Shaping an antibody Fv against a helix-turn-helix protein

The surface this antibody covers, on a helix-turn-helix domain-containing protein from Burkholderiales, is made of helices and their adjoining loops. It offers small polar side chains, accessible backbone and a few charged groups.

The target sequence is: MNPLEAAISAIGGVGKLAEAIGVGQSAVSNWRARGTTPDAAYCVAIERATSGAVSRRDLRPDDWHLIWPELTASTKSEVA

The starting Fv is: VH: QVQLVQSGAEVKKPGASVKVSCKASGYTFTKYLMHWVRQAPGQGLEWMGEIDPKDGGTNYNEKFKSRVTMTRDTSTSTVYMELSSLRSEDTAVYYCARASDDDELALWGQGTTVTVSS VL: DIQMTQSPSSLSASVGDRVTITCRASQGIYNVLAWYQQKPGKAPKLLIYSASSLQTGVPSRFSGSGSGTDFTFTISSLQPEDIATYYCQQEKSFPYTFGQGTKLEIK

This is the structural model for those sequences.
Amino acid sequence: MNPLEAAISAIGGVGKLAEAIGVGQSAVSNWRARGTTPDAAYCVAIERATSGAVSRRDLRPDDWHLIWPELTASTKSEVA
Amino acid sequence: QVQLVQSGAEVKKPGASVKVSCKASGYTFTKYLMHWVRQAPGQGLEWMGEIDPKDGGTNYNEKFKSRVTMTRDTSTSTVYMELSSLRSEDTAVYYCARASDDDELALWGQGTTVTVSS
Amino acid sequence: DIQMTQSPSSLSASVGDRVTITCRASQGIYNVLAWYQQKPGKAPKLLIYSASSLQTGVPSRFSGSGSGTDFTFTISSLQPEDIATYYCQQEKSFPYTFGQGTKLEIK
Repeated sequence: MNPLEAAISAIGGVGKLAEAIGVGQSAVSNWRARGTTPDAAYCVAIERATSGAVSRRDLRPDDWHLIWPELTASTKSEVA
Repeated sequence: QVQLVQSGAEVKKPGASVKVSCKASGYTFTKYLMHWVRQAPGQGLEWMGEIDPKDGGTNYNEKFKSRVTMTRDTSTSTVYMELSSLRSEDTAVYYCARASDDDELALWGQGTTVTVSS
Repeated sequence: DIQMTQSPSSLSASVGDRVTITCRASQGIYNVLAWYQQKPGKAPKLLIYSASSLQTGVPSRFSGSGSGTDFTFTISSLQPEDIATYYCQQEKSFPYTFGQGTKLEIK
């Protein structure tokens, strides 16, 4: 399942998602049409807009752990 | 009322350029993408590219990328499409079309006929 | 580029007939497909978006279905004013592309 398409579907359209995350319609259209990954800040915004239905990890599966290391289990073990 | 009104018909010689305008009214000009689609006589529809009126960013069909320029003027709510190095096969009706909230082409201009002949 | 192939290229049908037009994408496009109607000398008019959603103001006899690569457009009961050429279009990937069109005539 493509996570961007899931987010677009969950919100009810490209324009509605764009409005919900504070970008122009072209930003969302370009992510879709170019197959590019949204920047980290927008991945967080998409996660919030979809109430967690599409997570930042879903949107950036290859590098989320580099961007948000606090989301890994090893960070939690270090604190304990 | 919401509408797109295009400039009038053009007759050009091979090698020339043409610049077609599309004036938007009745809605927030910068909210929606503007696309350009052409149709040669008796033929189907061909997407040429799009412009975001908010920042002027463009995406062009690779077929036209070396010859097409899309611009906009937010003060007049107008987008422009310029096609250079015209050939007879560029004879077509050129449409501007605005994206909807669902990113489909819900609003179309009346079309501008461009005839390229020697 | 994603090629959109419509079938048939043309058809004739009688008023009241059910009409079906298909559109096949050369690659998966999810549901990112629209159907347009174009009458001679006029700009295209959007009928269906997101494969199956009816545009505001479009009569309910028009419908669409499908996802992935295979899509269907249906007129449940053909009316005289439905004489037109119909196009599908994908907006999944640049360049956006249209099918070649289906010319519909009334017998």

Every structure and outcome here is computed, and none is measured at the bench. Numbering is sequential along each chain and follows no antibody scheme. Binder residues are marked VH or VL, and unmarked residues belong to the target.

In the starting model, VH L33 and VH D52 meet S26, VH N59 hydrogen bonds to N30 and R34, and CDR-H3 reaches V14, G15, Q25 and S29. VL Y30 lies against N2 and E5, while VL V32, VL F94 and VL Y96 cover R32 to R34.

Trial 1 makes VH D52L/T58Y, and the prediction places it far below the starting design. In CDR-H2, the aspartate hydrogen bonds to S26 and the threonine only grazes R34. Leucine cannot make that bond and tyrosine adds bulk, so either may contribute, but the variant yields no reliable pose to inspect.

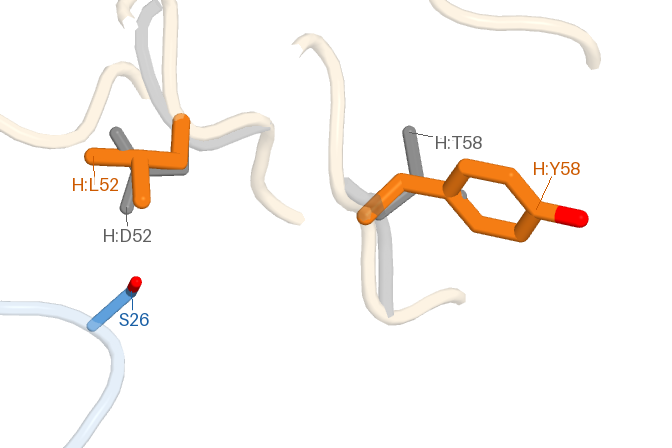
VH D52L/T58Y is overlaid on the earlier pose near S26, with old side chains gray, new ones orange and target residues blue. Only one of the repeated predictions is pictured each time, with dashes for its possible hydrogen bonds; the discussion ignores those that don't recur across predictions.

Trial 2 introduces VH D103S with VL S93R, which tightens predicted binding. In CDR-H3, serine gives up the aspartate's contact with V14 and its hydrogen bonds to Q25 and S29, but VH E104 now bonds to S29 and VH D101 settles against G15. In CDR-L3, arginine hydrogen bonds to the R32 backbone, where serine only brushed A33. Either replacement could supply the gain, and both carry forward in the best design so far.

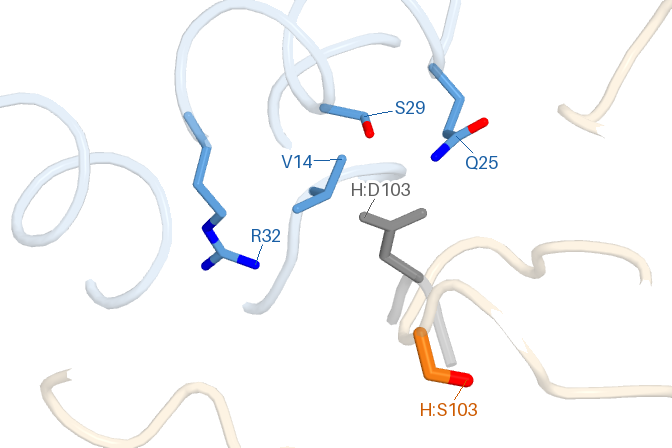
VH D103S is shown with V14, Q25, S29 and R32.

With VL F94L in trial 3, predicted binding goes down sharply. The phenylalanine rests against A33 and R34 and shares a backbone hydrogen bond with A33. The leucine variant cannot be placed with confidence, suggesting that a branched hydrophobic group is no substitute for the flat ring.

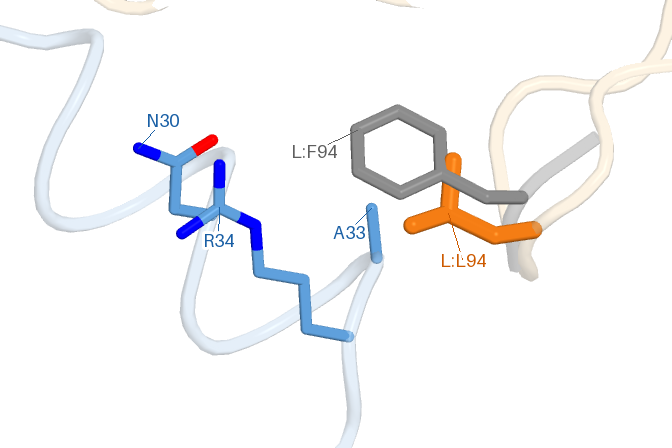
VL F94L is shown with N30, A33 and R34.

Trial 4, VH S100L/E104Y, is computed to fall far below the best design so far. The serine sits at the edge of Q25, and the glutamate hydrogen bonds to S29. No dependable pose emerges, perhaps because two bulky groups crowd CDR-H3 while a useful carboxylate disappears.

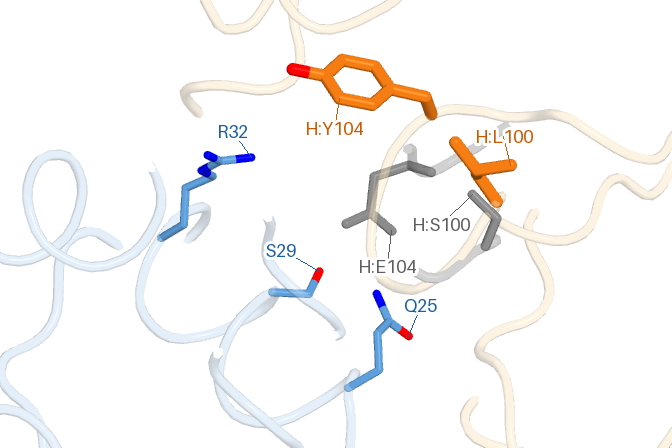
VH S100L/E104Y is overlaid on the earlier pose near Q25, S29 and R32.

Trial 5 combines VH L33M/T58V with VL R93M and greatly loosens modelled binding. Beforehand, the CDR-H1 leucine lies against S26, the threonine skims R34 and the arginine bonds to the R32 backbone. Methionine cannot donate that hydrogen bond, but with three replacements and an uncertain pose the cause stays open.

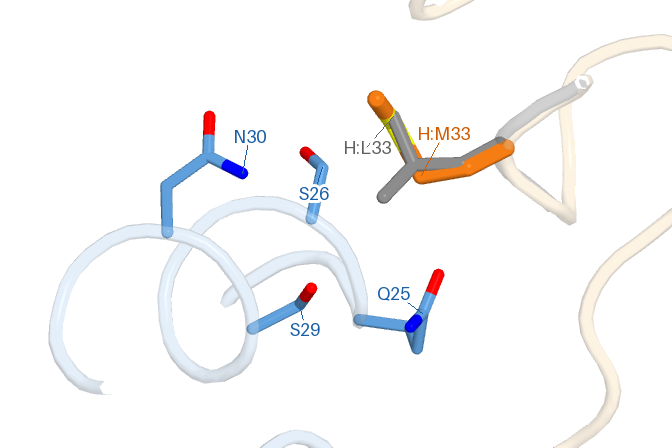
VH L33M is overlaid on the earlier pose near Q25, S26, S29 and N30.

With VL Y30D in trial 6, predicted binding goes up. The CDR-L1 tyrosine lay against N2 and E5, whereas aspartate keeps only the E5 contact and brings like charges together. A new salt bridge from VL K92 to E5 may outweigh that repulsion. The replacement is carried forward.

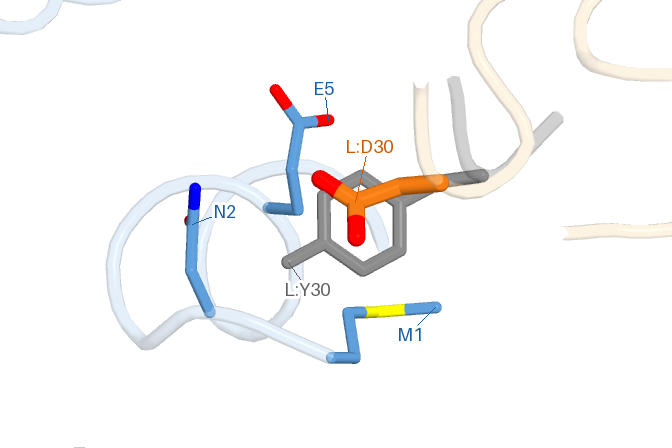
VL Y30D is shown with M1, N2 and E5.

Trial 7 joins VH G57D to VL K92Y/R93S, and the prediction puts it far below the best design so far. The glycine has no lasting contact, but the lysine pairs with E5 and the arginine bonds to the R32 backbone. Removing both long, basic side chains may explain why no reliable pose is found, though the new aspartate could also matter.

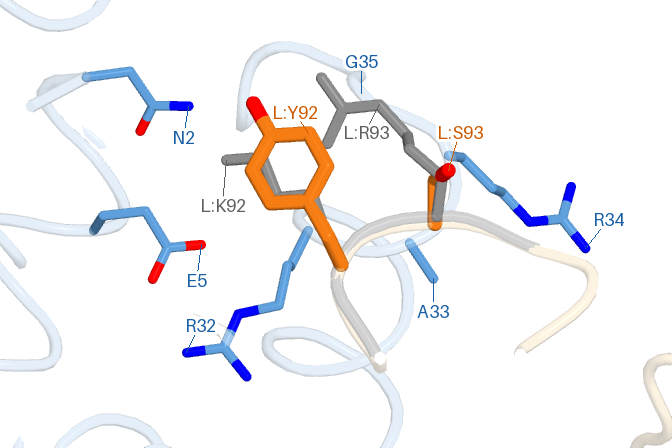
VL K92Y/R93S is overlaid on the earlier pose near N2, E5 and R32 to G35.

In trial 8, VH D102N with VL E91Q markedly weakens expected binding. Both positions touch the target only lightly before and after, the first around G13 and the second at R32. The losses lie elsewhere: the hydrogen bonds from VH E50 to N30 and VH E104 to S29, and the packing of VH D101 against G15. One of the removed charges may help position these contacts.

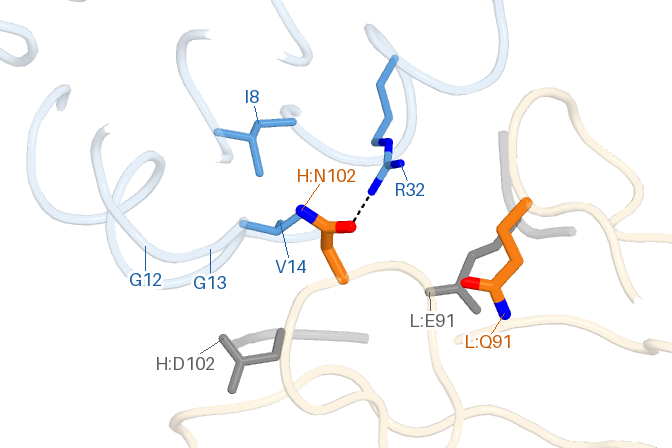
VH D102N and VL E91Q are shown with I8, G12, G13, V14 and R32.

With VL D30Y/E91Q in trial 9, predicted binding drops steeply. The restored tyrosine only grazes N2, where aspartate met E5, and glutamine loses the faint contact with R32. The Fv shifts, gaining contacts at Q25 and S29 but losing bonds to S26 and N30. Since tyrosine was tolerated earlier, suspicion falls on the glutamine.

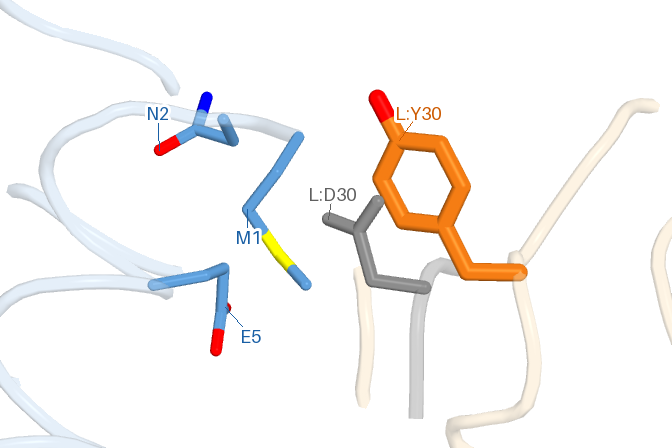
VL D30Y is shown with M1, N2 and E5.

Trial 10 combines VH D102N with VL D30Y/K92Y, and the prediction places it above the best design so far. VL Y92 trades the salt bridge for packing against E5 and a hydrogen bond to N2. VL Y30 spreads over M1, N2 and E5, and VL R93 gains contact with G35. VH N102, like the aspartate, only skims G12 and G13. The paired tyrosines plausibly cover the target's N-terminus without charge repulsion, although no replacement is isolated. All three carry forward.

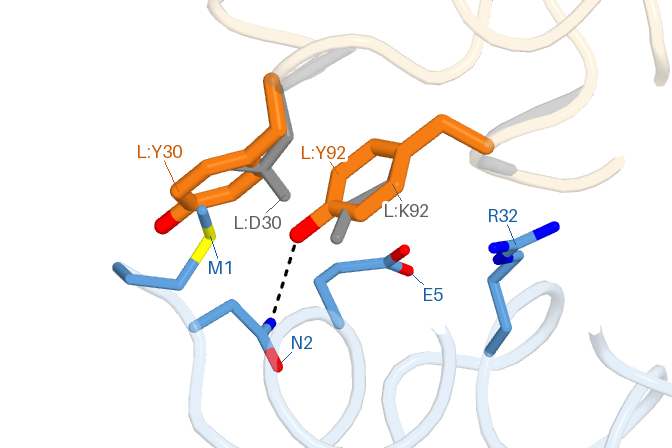
VL D30Y/K92Y is shown with M1, N2, E5 and R32.

Built into this design in trial 11, VH D52I with VL E91Q greatly loosens predicted binding. Isoleucine loses the S26 hydrogen bond and merely brushes S29, while the light contact of VL position 91 moves from R32 to G24. The pose shifts, and backbone bonds to Q25 and V14 break. Either lost carboxylate could be responsible.

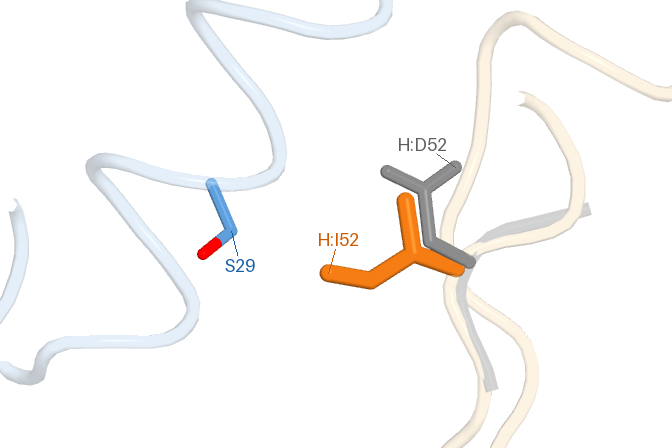
VH D52I is shown near S29, with the old binder overlaid on the new pose.

With VH D52I/G57D/S103D in trial 12, modelled binding goes down. Isoleucine touches S26 without bonding to it, and VH D57 just reaches R34. VH D103 regains its bonds to Q25 and S29, yet those from VH L33 to Q25, VH E50 to N30 and VH D101 to V14 disappear. The new hydrogen bonds apparently do not make up for the lost ones.

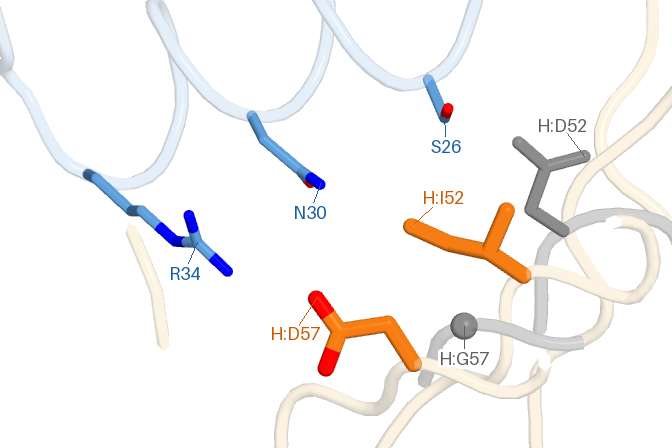
VH D52I/G57D is shown with S26, N30 and R34.

Trial 13, VL F94Y, is predicted to lie far below the best design so far. Tyrosine keeps the phenylalanine's contacts with A33 and R34, so these do not explain the result. Bonds from VH E50 to N30 and VH S100 to Q25 are lost, hinting that the added hydroxyl disturbs the neighboring VH interface.

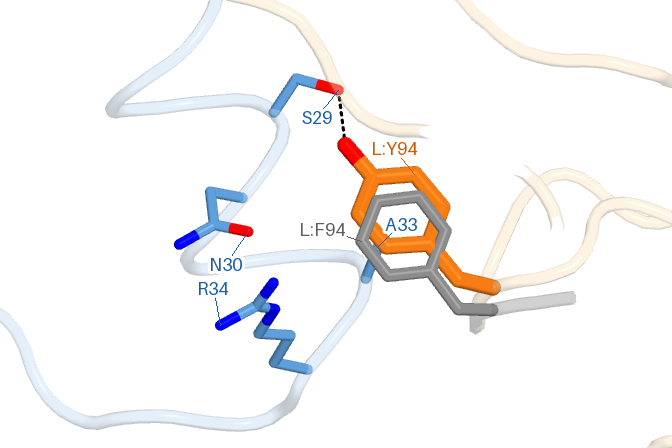
VL F94Y is shown with S29, N30, A33 and R34.

In trial 14, VH K54E with VL E91Q strongly weakens computed binding. Neither residue at VH position 54 holds the target, and VL position 91 still only grazes R32. The contacts with N30, S29 and G15 lost in trial 8 vanish again. This points to the shared glutamine, although it is never tried alone.

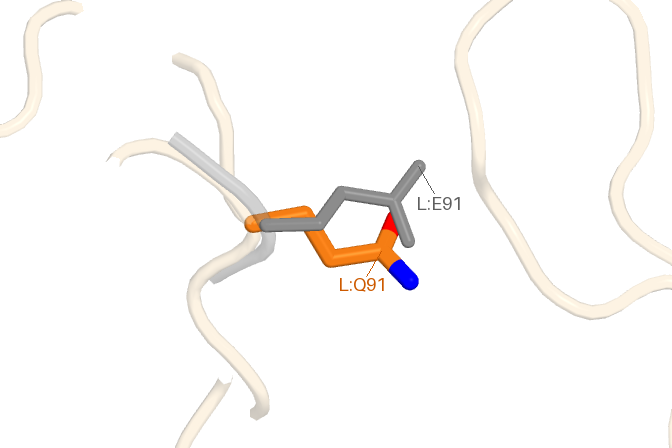
VL E91Q is shown with no target residue close enough to draw.

With VH D101Y and VL Y30Q/R93W in trial 15, expected binding falls sharply. The aspartate makes backbone bonds with V14 and G15 and a salt bridge with K16, the tyrosine covers the N-terminus, and the arginine holds R32 and G35. Three patches change at once and no trustworthy pose remains, so the loss cannot be apportioned.

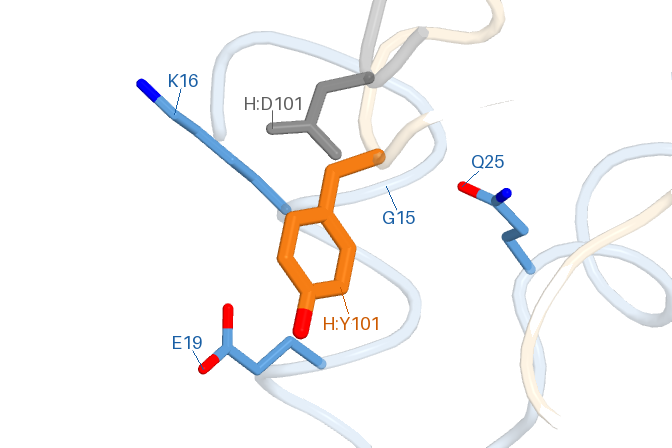
VH D101Y is shown with G15, K16, E19 and Q25.

Trial 16 makes VL R93S alone, and the prediction sets it far below the best design so far. Serine only brushes A33, giving up the R32 backbone bond and the G35 contact. Arginine's reach therefore seems important, and it may also have contributed to the gain in trial 2.

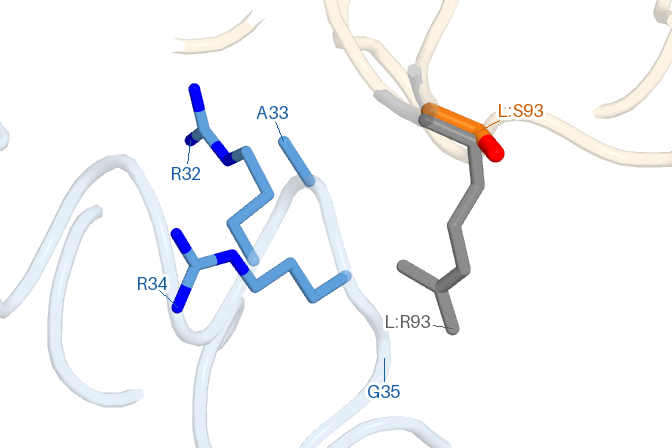
VL R93S is shown with R32, A33, R34 and G35.

The best design overall comes from trial 10. It carries VH D102N/D103S and VL K92Y/S93R and is predicted to bind far better than the start.

Its sequence is: VH: QVQLVQSGAEVKKPGASVKVSCKASGYTFTKYLMHWVRQAPGQGLEWMGEIDPKDGGTNYNEKFKSRVTMTRDTSTSTVYMELSSLRSEDTAVYYCARASDNSELALWGQGTTVTVSS VL: DIQMTQSPSSLSASVGDRVTITCRASQGIYNVLAWYQQKPGKAPKLLIYSASSLQTGVPSRFSGSGSGTDFTFTISSLQPEDIATYYCQQEYRFPYTFGQGTKLEIK

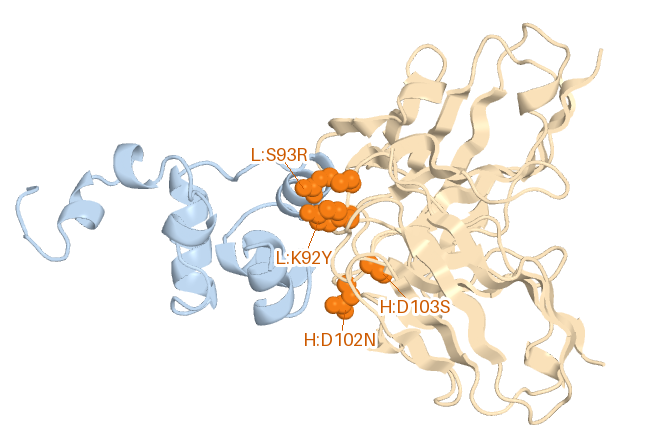
The final complex shows the target in pale blue and the binder in pale orange, with side chains that differ from the start as orange spheres.

Against this target, the predictions favor phenylalanine at VL 94 over A33 and R34, arginine at VL 93 reaching the R32 backbone, and tyrosines together at VL 30 and VL 92 around N2 and E5. They also favor keeping a polar network: VH D52 to S26, VH E104 to S29, VH E50 and VH N59 to N30, and VH D101 to the stretch from V14 to K16, alongside a small serine at VH 103.

The clearest replacements to avoid are leucine or tyrosine at VL 94 and serine at VL 93. Combined replacements also argue, less directly, against hydrophobic groups at VH 52, added bulk in CDR-H3 and glutamine in place of VL E91, a residue that hardly meets the target yet appears to support those that do.